The starting design is an 88-residue helical minibinder that lies against its target, a co-chaperone DjlA N-terminal domain-containing protein from Actinomycetes, mainly through its second and third helices.

Target sequence: MIFYTDEESRTLRTAVYGAMLLVSHADPGPVLEERFAGLRALTHLSHDLRVVLGAARPSVPAGTDEEIEPVVLEALRSTMKTLAARSPEDAASFPRAVLAICREVAEADGVVVDAEDAMVARIEGALVI

Starting design: EKKVKKKIKEAKKELEALKKMLKKEEKKKKVDEKKIKELKKVITLVERYIQLAEYYLENGKPPDASVIINFLLAFVEEFMIRFEKDSN

Here is the predicted structure of the unmutated complex.
Amino acid sequence: MIFYTDEESRTLRTAVYGAMLLVSHADPGPVLEERFAGLRALTHLSHDLRVVLGAARPSVPAGTDEEIEPVVLEALRSTMKTLAARSPEDAASFPRAVLAICREVAEADGVVVDAEDAMVARIEGALVI
Amino acid sequence: EKKVKKKIKEAKKELEALKKMLKKEEKKKKVDEKKIKELKKVITLVERYIQLAEYYLENGKPPDASVIINFLLAFVEEFMIRFEKDSN
Repeated sequence: MIFYTDEESRTLRTAVYGAMLLVSHADPGPVLEERFAGLRALTHLSHDLRVVLGAARPSVPAGTDEEIEPVVLEALRSTMKTLAARSPEDAASFPRAVLAICREVAEADGVVVDAEDAMVARIEGALVI
Repeated sequence: EKKVKKKIKEAKKELEALKKMLKKEEKKKKVDEKKIKELKKVITLVERYIQLAEYYLENGKPPDASVIINFLLAFVEEFMIRFEKDSN
């Protein structure tokens, strides 16, 4: 069992939840259905990370998407550094799981628009160390 | 498991609050059809994902249930804040 600090755990929750929010907000379509569509995909994260995500409610700072995006992208980068240091296996699998979750959110209405693709690409860029 | 059951109870309380909000909107003198449609969608989705969390809990997957219910509660909280702001 790998243990993360409270700060590392909070950052992970912000990173995953924030990524889902940013993708859902990128398309002016039915935002609520898109957010809920990603919930099932959260179970594809590794067991240790699901324990961390399940320990507390996630949050992001209040603000516009423009204000939130840099916070979420930095949370993703910070999480990748933490995983690389503590769990090479999770560091290898986390980008795929997050991108799969974001794809589920983007594809909820059956069509992925350019704005969602662009947001997913920025999220993917934050997952590269 | 006991922490997950407590969170599921919290989500069910939020579901009842959403149903109350729907009834309030339906009784308004000038009915806002967009808000009513939105509330009905959220109520249906919340019910569905509470059932999913209960399914995972009953099938020996407490972490999966907990993740779903925590993220569901966060989404509902954001929705309620935005919805009440639009009411003013």

On the binder's third helix, Phe71 nestles among target residues Val16, Tyr17, Met20, Leu39, Leu42, Leu53 and Pro58, with the binder's Phe75 extending this hydrophobic patch. The second helix covers target Leu32, Glu33 and Phe36. Salt bridges surround the patch, pairing the binder's Glu10 and Glu77 with target Arg57, Lys41 with target Glu33, Asp64 with target Arg50, and Glu78 with target Arg35.

All structures here are predicted, and every effect on binding is computed from them rather than measured. Each step makes substitutions in the binder and is compared with the baseline, the best design up to that point.

The first step, Val46Thr, leaves predicted affinity about the same. Valine on the second helix rests against target Phe36, while the similarly sized but more polar threonine only grazes it. That contact seems to matter little, and valine stays.

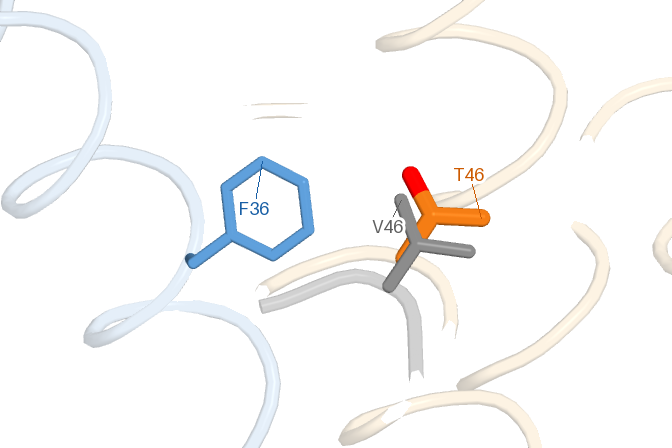
Val46Thr beside target Phe36, with the old side chain in gray, the new one in orange and the target in blue. The close-ups each come from a single predicted structure, whose polar contacts are dashed; the text counts only contacts that most of the models share.

Lys3Arg scores level with the baseline. Neither side chain at this first-helix position keeps a lasting contact with the target, so exchanging one positive charge for another has little to act on. It is not kept.

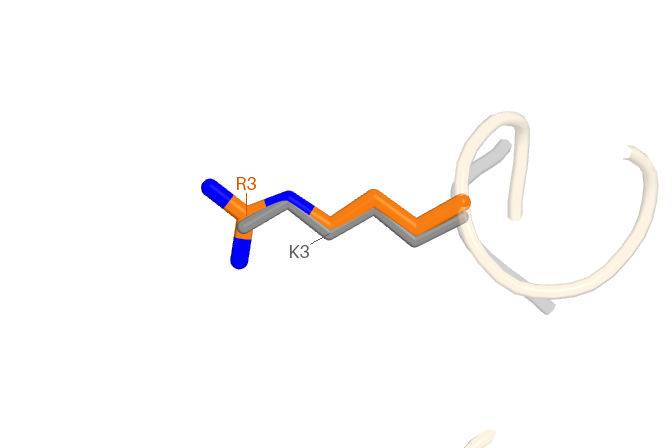
Lys3Arg, with no target residue near enough to be drawn.

Leu45Tyr is predicted to stabilize the complex. Tyrosine touches the same target residues as leucine, Glu33 and Phe36, but its broad ring and polar tip may suit this half-charged, half-aromatic surface better. Further away, the backbone of the binder's Ala74 gains a hydrogen bond to target Tyr17. Tyr45 enters the baseline.

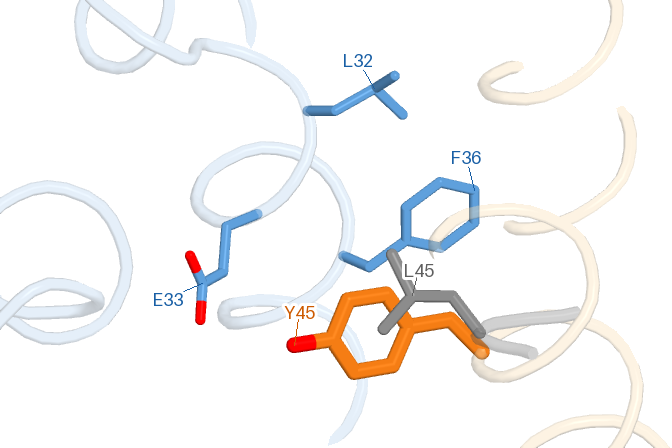
Leu45Tyr with target Leu32, Glu33 and Phe36.

With Glu10Lys, the modelled interaction gets weaker. Glutamate on the first helix forms a salt bridge with target Arg57, and lysine puts a positive charge beside that arginine instead. Turning attraction into repulsion is the likely cost, so Glu10 is retained.

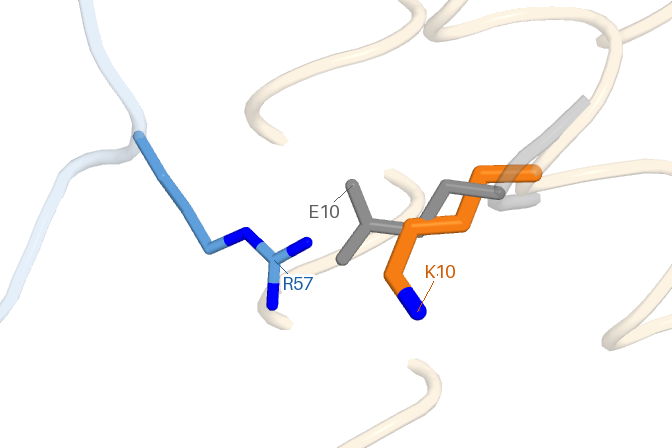
Glu10Lys next to target Arg57.

Val31Pro, Asn70Gln, Phe75Gly and Glu78Asp together make no appreciable difference to predicted affinity. The binder's loop position 31 stays clear of the target. Gln70 trades asparagine's hydrogen bonds to the backbone of target Leu53, Gly54 and Ala56 for one to the backbone of Arg57. Gly75 gives up the ring that lay against target Arg35 and Phe36, and Asp78 keeps the salt bridge to target Arg35 but no longer reaches His25. The contacts do not explain why these losses cost so little. The baseline is unchanged.

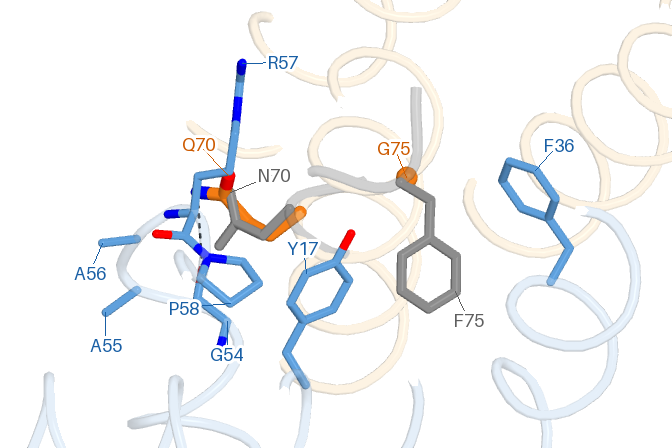
Asn70Gln and Phe75Gly with target Tyr17, Phe36 and the stretch from Gly54 to Pro58.

Tyr49Asn with Phe75Leu scores above the baseline. Asn49 preserves tyrosine's hydrogen bond to the backbone of target Phe36 and its contact with Leu39, while letting go of Arg40. Leu75 touches target Tyr17 and Leu39 as well as the Arg35 and Phe36 that phenylalanine touched in the baseline. A branched side chain may fit this hollow more easily than a rigid ring, though the gain cannot be assigned to either substitution alone. Both carry forward.

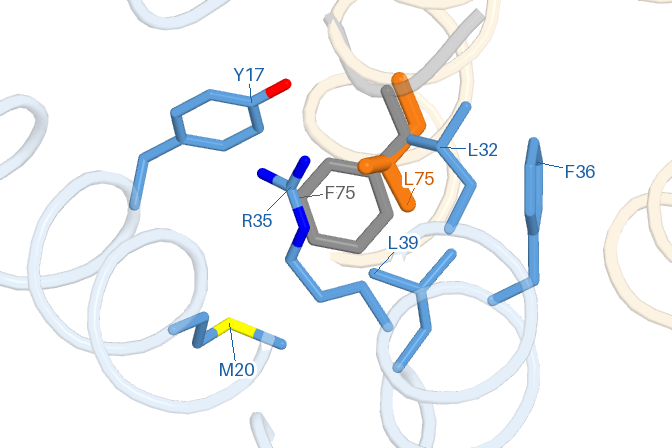
Phe75Leu among target Tyr17, Met20, Leu32, Arg35, Phe36 and Leu39.

Predicted affinity is lower for Val67Ala plus Glu78Asp, both of which shorten side chains on the third helix. Ala67 still meets target Leu53 but loses Leu42. Asp78 holds the salt bridge to target Arg35, but loses glutamate's hydrogen bond to Tyr17 and its contacts with Leu32 and Val60. Either loss, or their combination, could be responsible, and the pair is dropped.

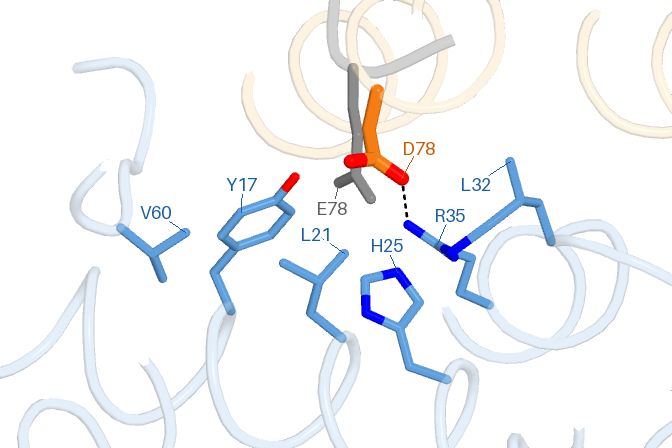
Glu78Asp with target Tyr17, Leu21, His25, Leu32, Arg35 and Val60.

The next step combines Glu38His, Lys41Arg, Val42Ala and Glu78Asp, and the modelled interaction gets stronger. Where glutamate had no regular partner, His38 touches target Val31 and hydrogen-bonds to Glu33. Arg41 maintains lysine's salt bridge to that same target glutamate, while Ala42 largely withdraws from target Phe36. This time Asp78 meets target Leu21 and hydrogen-bonds to His25, still paired with Arg35.

Replacing an acid near target Glu33 with a hydrogen-bond donor is a plausible benefit, but it is not tested alone. All four substitutions join the baseline.

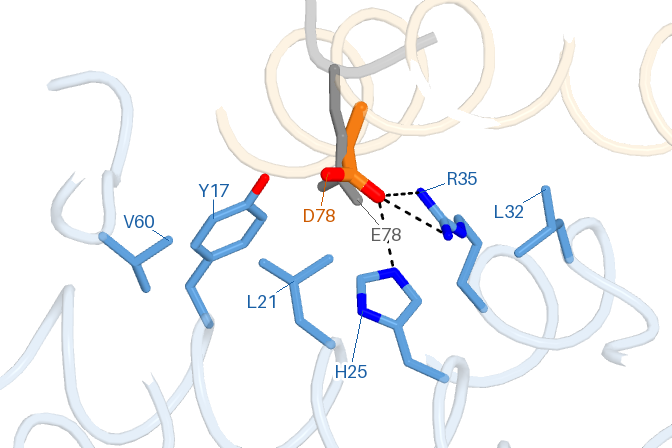
Glu78Asp amid target Tyr17, Leu21, His25, Leu32, Arg35 and Val60.

Phe71Trp is predicted to destabilize the complex severely. Tryptophan keeps phenylalanine's hydrophobic partners, reaches target Arg13 and adds a hydrogen bond to the backbone of target Leu53. Yet nearby, the binder's Asn70 and Ala74 lose hydrogen bonds to target Arg57 and Tyr17, respectively. The larger ring probably overfills the pocket and disturbs the seating of the helix, a reminder that extra contacts need not mean a better fit. Phe71 stays.

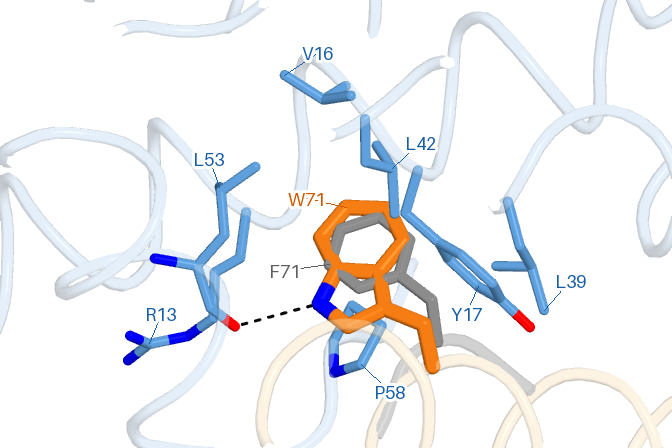
Phe71Trp among target Arg13, Val16, Tyr17, Leu39, Leu42, Leu53 and Pro58.

Ala74Phe scores below the baseline. Alanine sits close against target Tyr17, Arg57 and Pro58, with its backbone hydrogen-bonded to Tyr17. Phenylalanine spreads onto target Leu21 and the loop from Ser59 to Pro61, but that hydrogen bond disappears. A small side chain seems to allow a closer approach here, and alanine is retained.

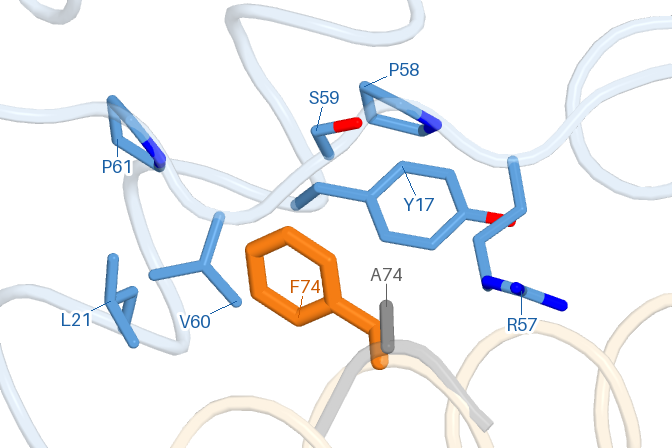
Ala74Phe with target Tyr17, Leu21 and the loop from Arg57 to Pro61.

Ser66Ala gives a higher predicted affinity. Serine touches target Gly54 and hydrogen-bonds to its backbone, whereas alanine keeps only the touch. The contacts alone do not account for the gain. Alanine favors helices and has no hydroxyl to strip of water, which may outweigh the lost bond. Ala66 becomes part of the baseline.

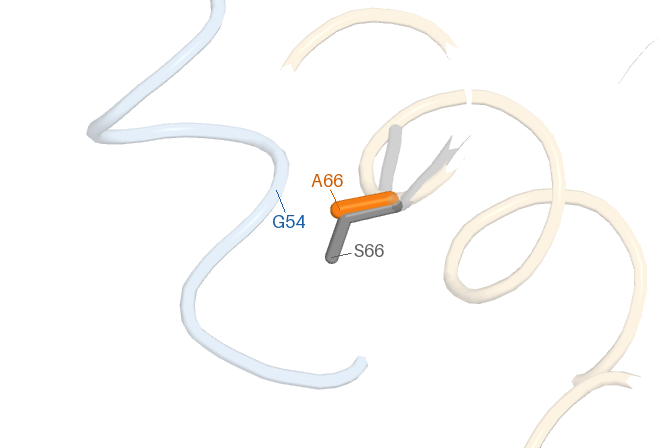
Ser66Ala against target Gly54.

Under Phe79Arg, the modelled interaction gets much weaker. Phenylalanine spans target Leu32, Glu33, Arg35 and Phe36. Arginine stays against Leu32 only and brings its positive charge near target Arg35, while the binder's His38 also loses its contacts. Lost hydrophobic cover and charge repulsion probably compound each other, and the substitution is discarded.

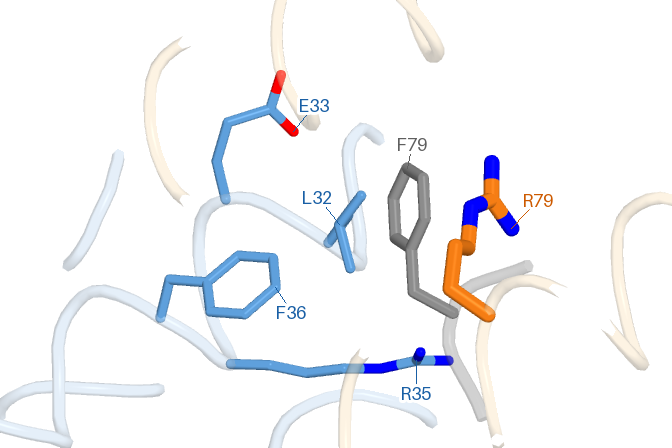
Phe79Arg with target Leu32, Glu33, Arg35 and Phe36.

Pro63Ala with Phe79Tyr scores about even with the baseline. Ala63 only brushes target Val51, where proline rested. Tyr79 gives up target Glu33 and Arg35 but still covers Leu32 and Phe36, which suggests that an uncharged ring preserves what matters most at this position. Neither is adopted.

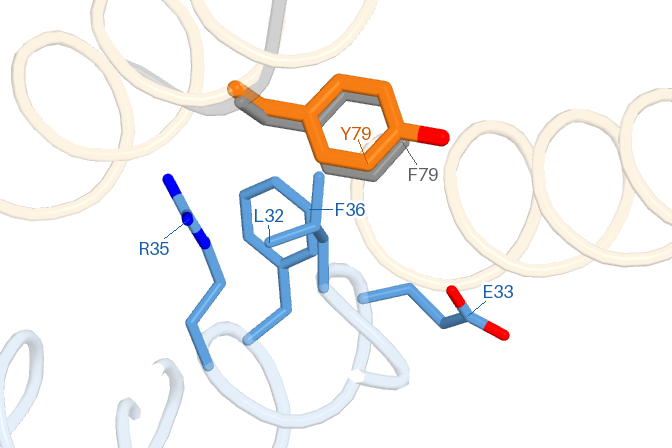
Phe79Tyr with target Leu32, Glu33, Arg35 and Phe36.

Val67Ala and Asn70Gln leave the modelled interaction essentially unchanged. Ala67 again loses target Leu42 and keeps Leu53. Gln70 hydrogen-bonds to target Arg57 in place of asparagine's bond to the Gly54 backbone. Alanine at position 67 can thus be tolerated in some company, so it should not take sole blame for the earlier drop alongside Glu78Asp. The baseline stands.

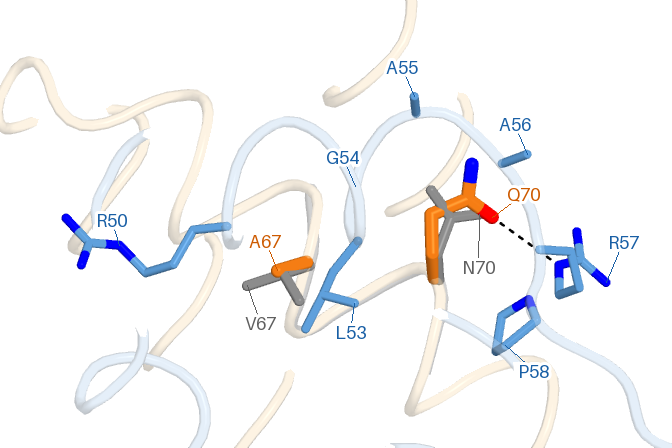
Asn70Gln and Val67Ala with target Arg50 and the stretch from Leu53 to Pro58.

Together, Arg41Ala, Ala66Ser, Leu75Ile and Phe79Leu are predicted to destabilize the complex. Ala41 cannot form the salt bridge to target Glu33. Ser66 regains its hydrogen bond to target Gly54, but reverses a substitution that helped on its own. Ile75 keeps leucine's neighbors without the backbone hydrogen bond to target Arg35, and Leu79 covers only Leu32 and Phe36 on the target. Several small costs may be adding up, and none of the four is kept.

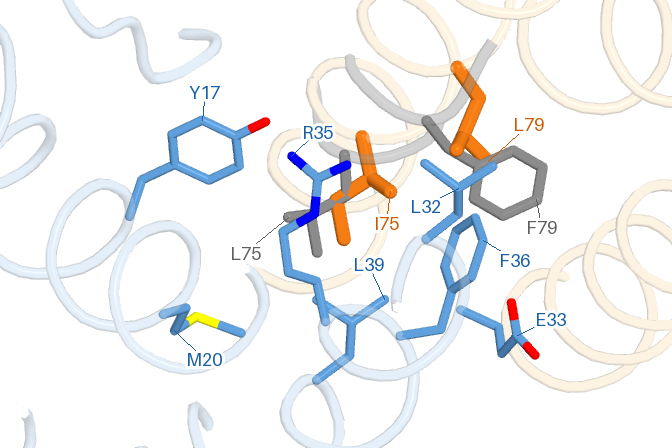
Leu75Ile and Phe79Leu with target Tyr17, Met20, Leu32, Glu33, Arg35, Phe36 and Leu39.

Lys3Arg, tried on the current baseline, has no clear effect on predicted affinity. Arginine just skims target Ala55, where lysine made no lasting contact. That appears too fleeting to matter, and lysine remains.

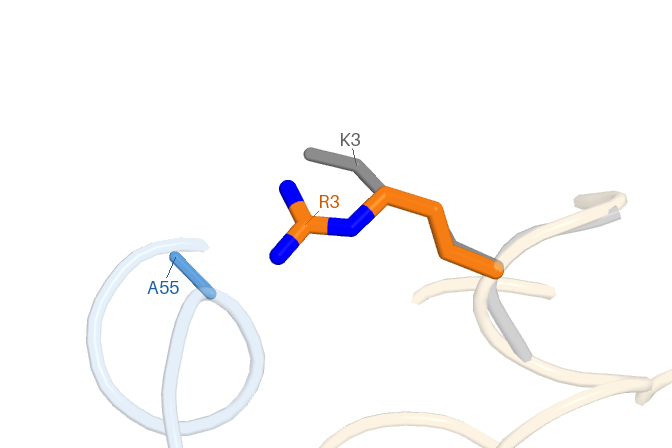
Lys3Arg near target Ala55.

Pairing Lys3Arg with Asn70Gln scores much the same as the baseline. Arg3 stays off the target. Gln70 lies along target Gly54, Ala56 and Arg57 without asparagine's hydrogen bond to the Gly54 backbone, suggesting that this particular bond is dispensable. Neither substitution carries forward.

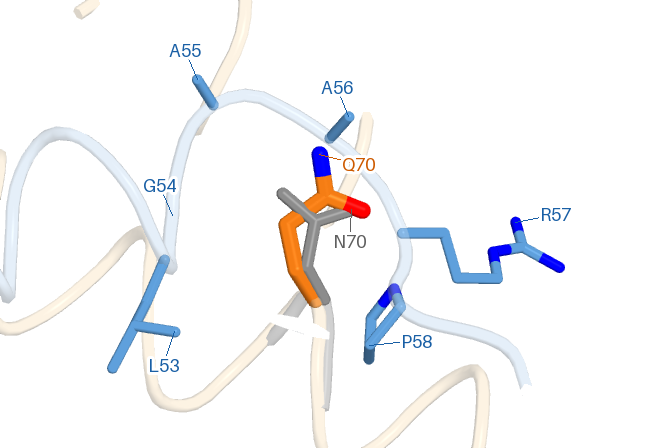
Asn70Gln beside the target stretch from Leu53 to Pro58.

For Asp64Ser, predicted affinity holds steady. Serine still touches target Thr43 and replaces aspartate's salt bridge to target Arg50 with a hydrogen bond. A neutral polar partner seems sufficient there, and the baseline keeps Asp64.

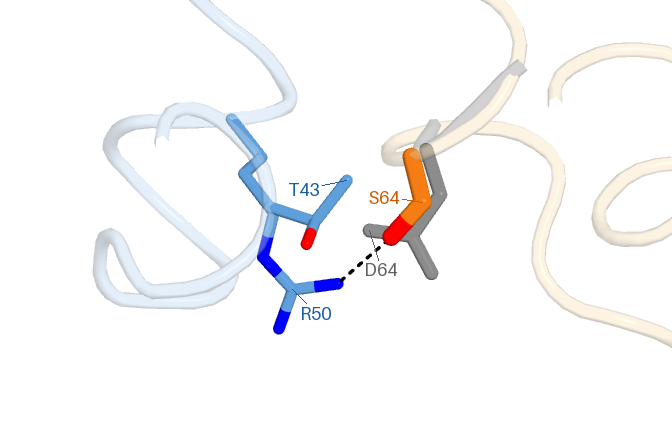
Asp64Ser with target Thr43 and Arg50.

The best design overall carries Glu38His, Lys41Arg, Val42Ala, Leu45Tyr, Tyr49Asn, Ser66Ala, Phe75Leu and Glu78Asp. It scores far above the starting design, and its interface is predicted with confidence.

Final design: EKKVKKKIKEAKKELEALKKMLKKEEKKKKVDEKKIKHLKRAITYVERNIQLAEYYLENGKPPDAAVIINFLLALVEDFMIRFEKDSN

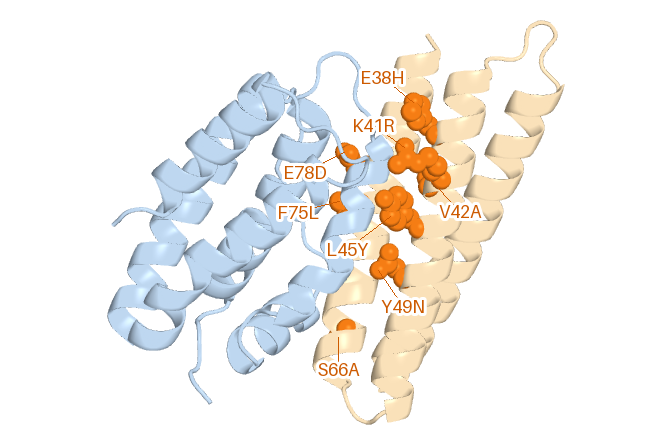
The whole final complex, with the target in pale blue, the binder in pale orange and the side chains that differ from the start as orange spheres.

For this target, the predictions favor a third helix with closely fitted hydrophobic side chains. Binder position 71 wants phenylalanine in the pocket lined by target Val16, Tyr17, Met20, Leu42, Leu53 and Pro58. Position 79 favors an uncharged aromatic ring over target Leu32 and Phe36, and leucine at 75 is part of a favorable pair. Alanine suits positions 66 and 74, where the helix runs close to target Gly54 and Tyr17. On the second helix, tyrosine at 45 is preferred to leucine against target Glu33 and Phe36.

Around that core, the models favor complementary charges, most clearly an acid at binder position 10 facing target Arg57. The best design also sets an acid at 78 against target Arg35, and His38 and Arg41 against target Glu33, although their separate contributions are unresolved. Binder positions 3, 46, 64 and 70 tolerate the modest changes tried. What the predictions advise against is extra bulk at 71 or 74, and positive charge at 10 or 79, beside the target's Arg57 and Arg35.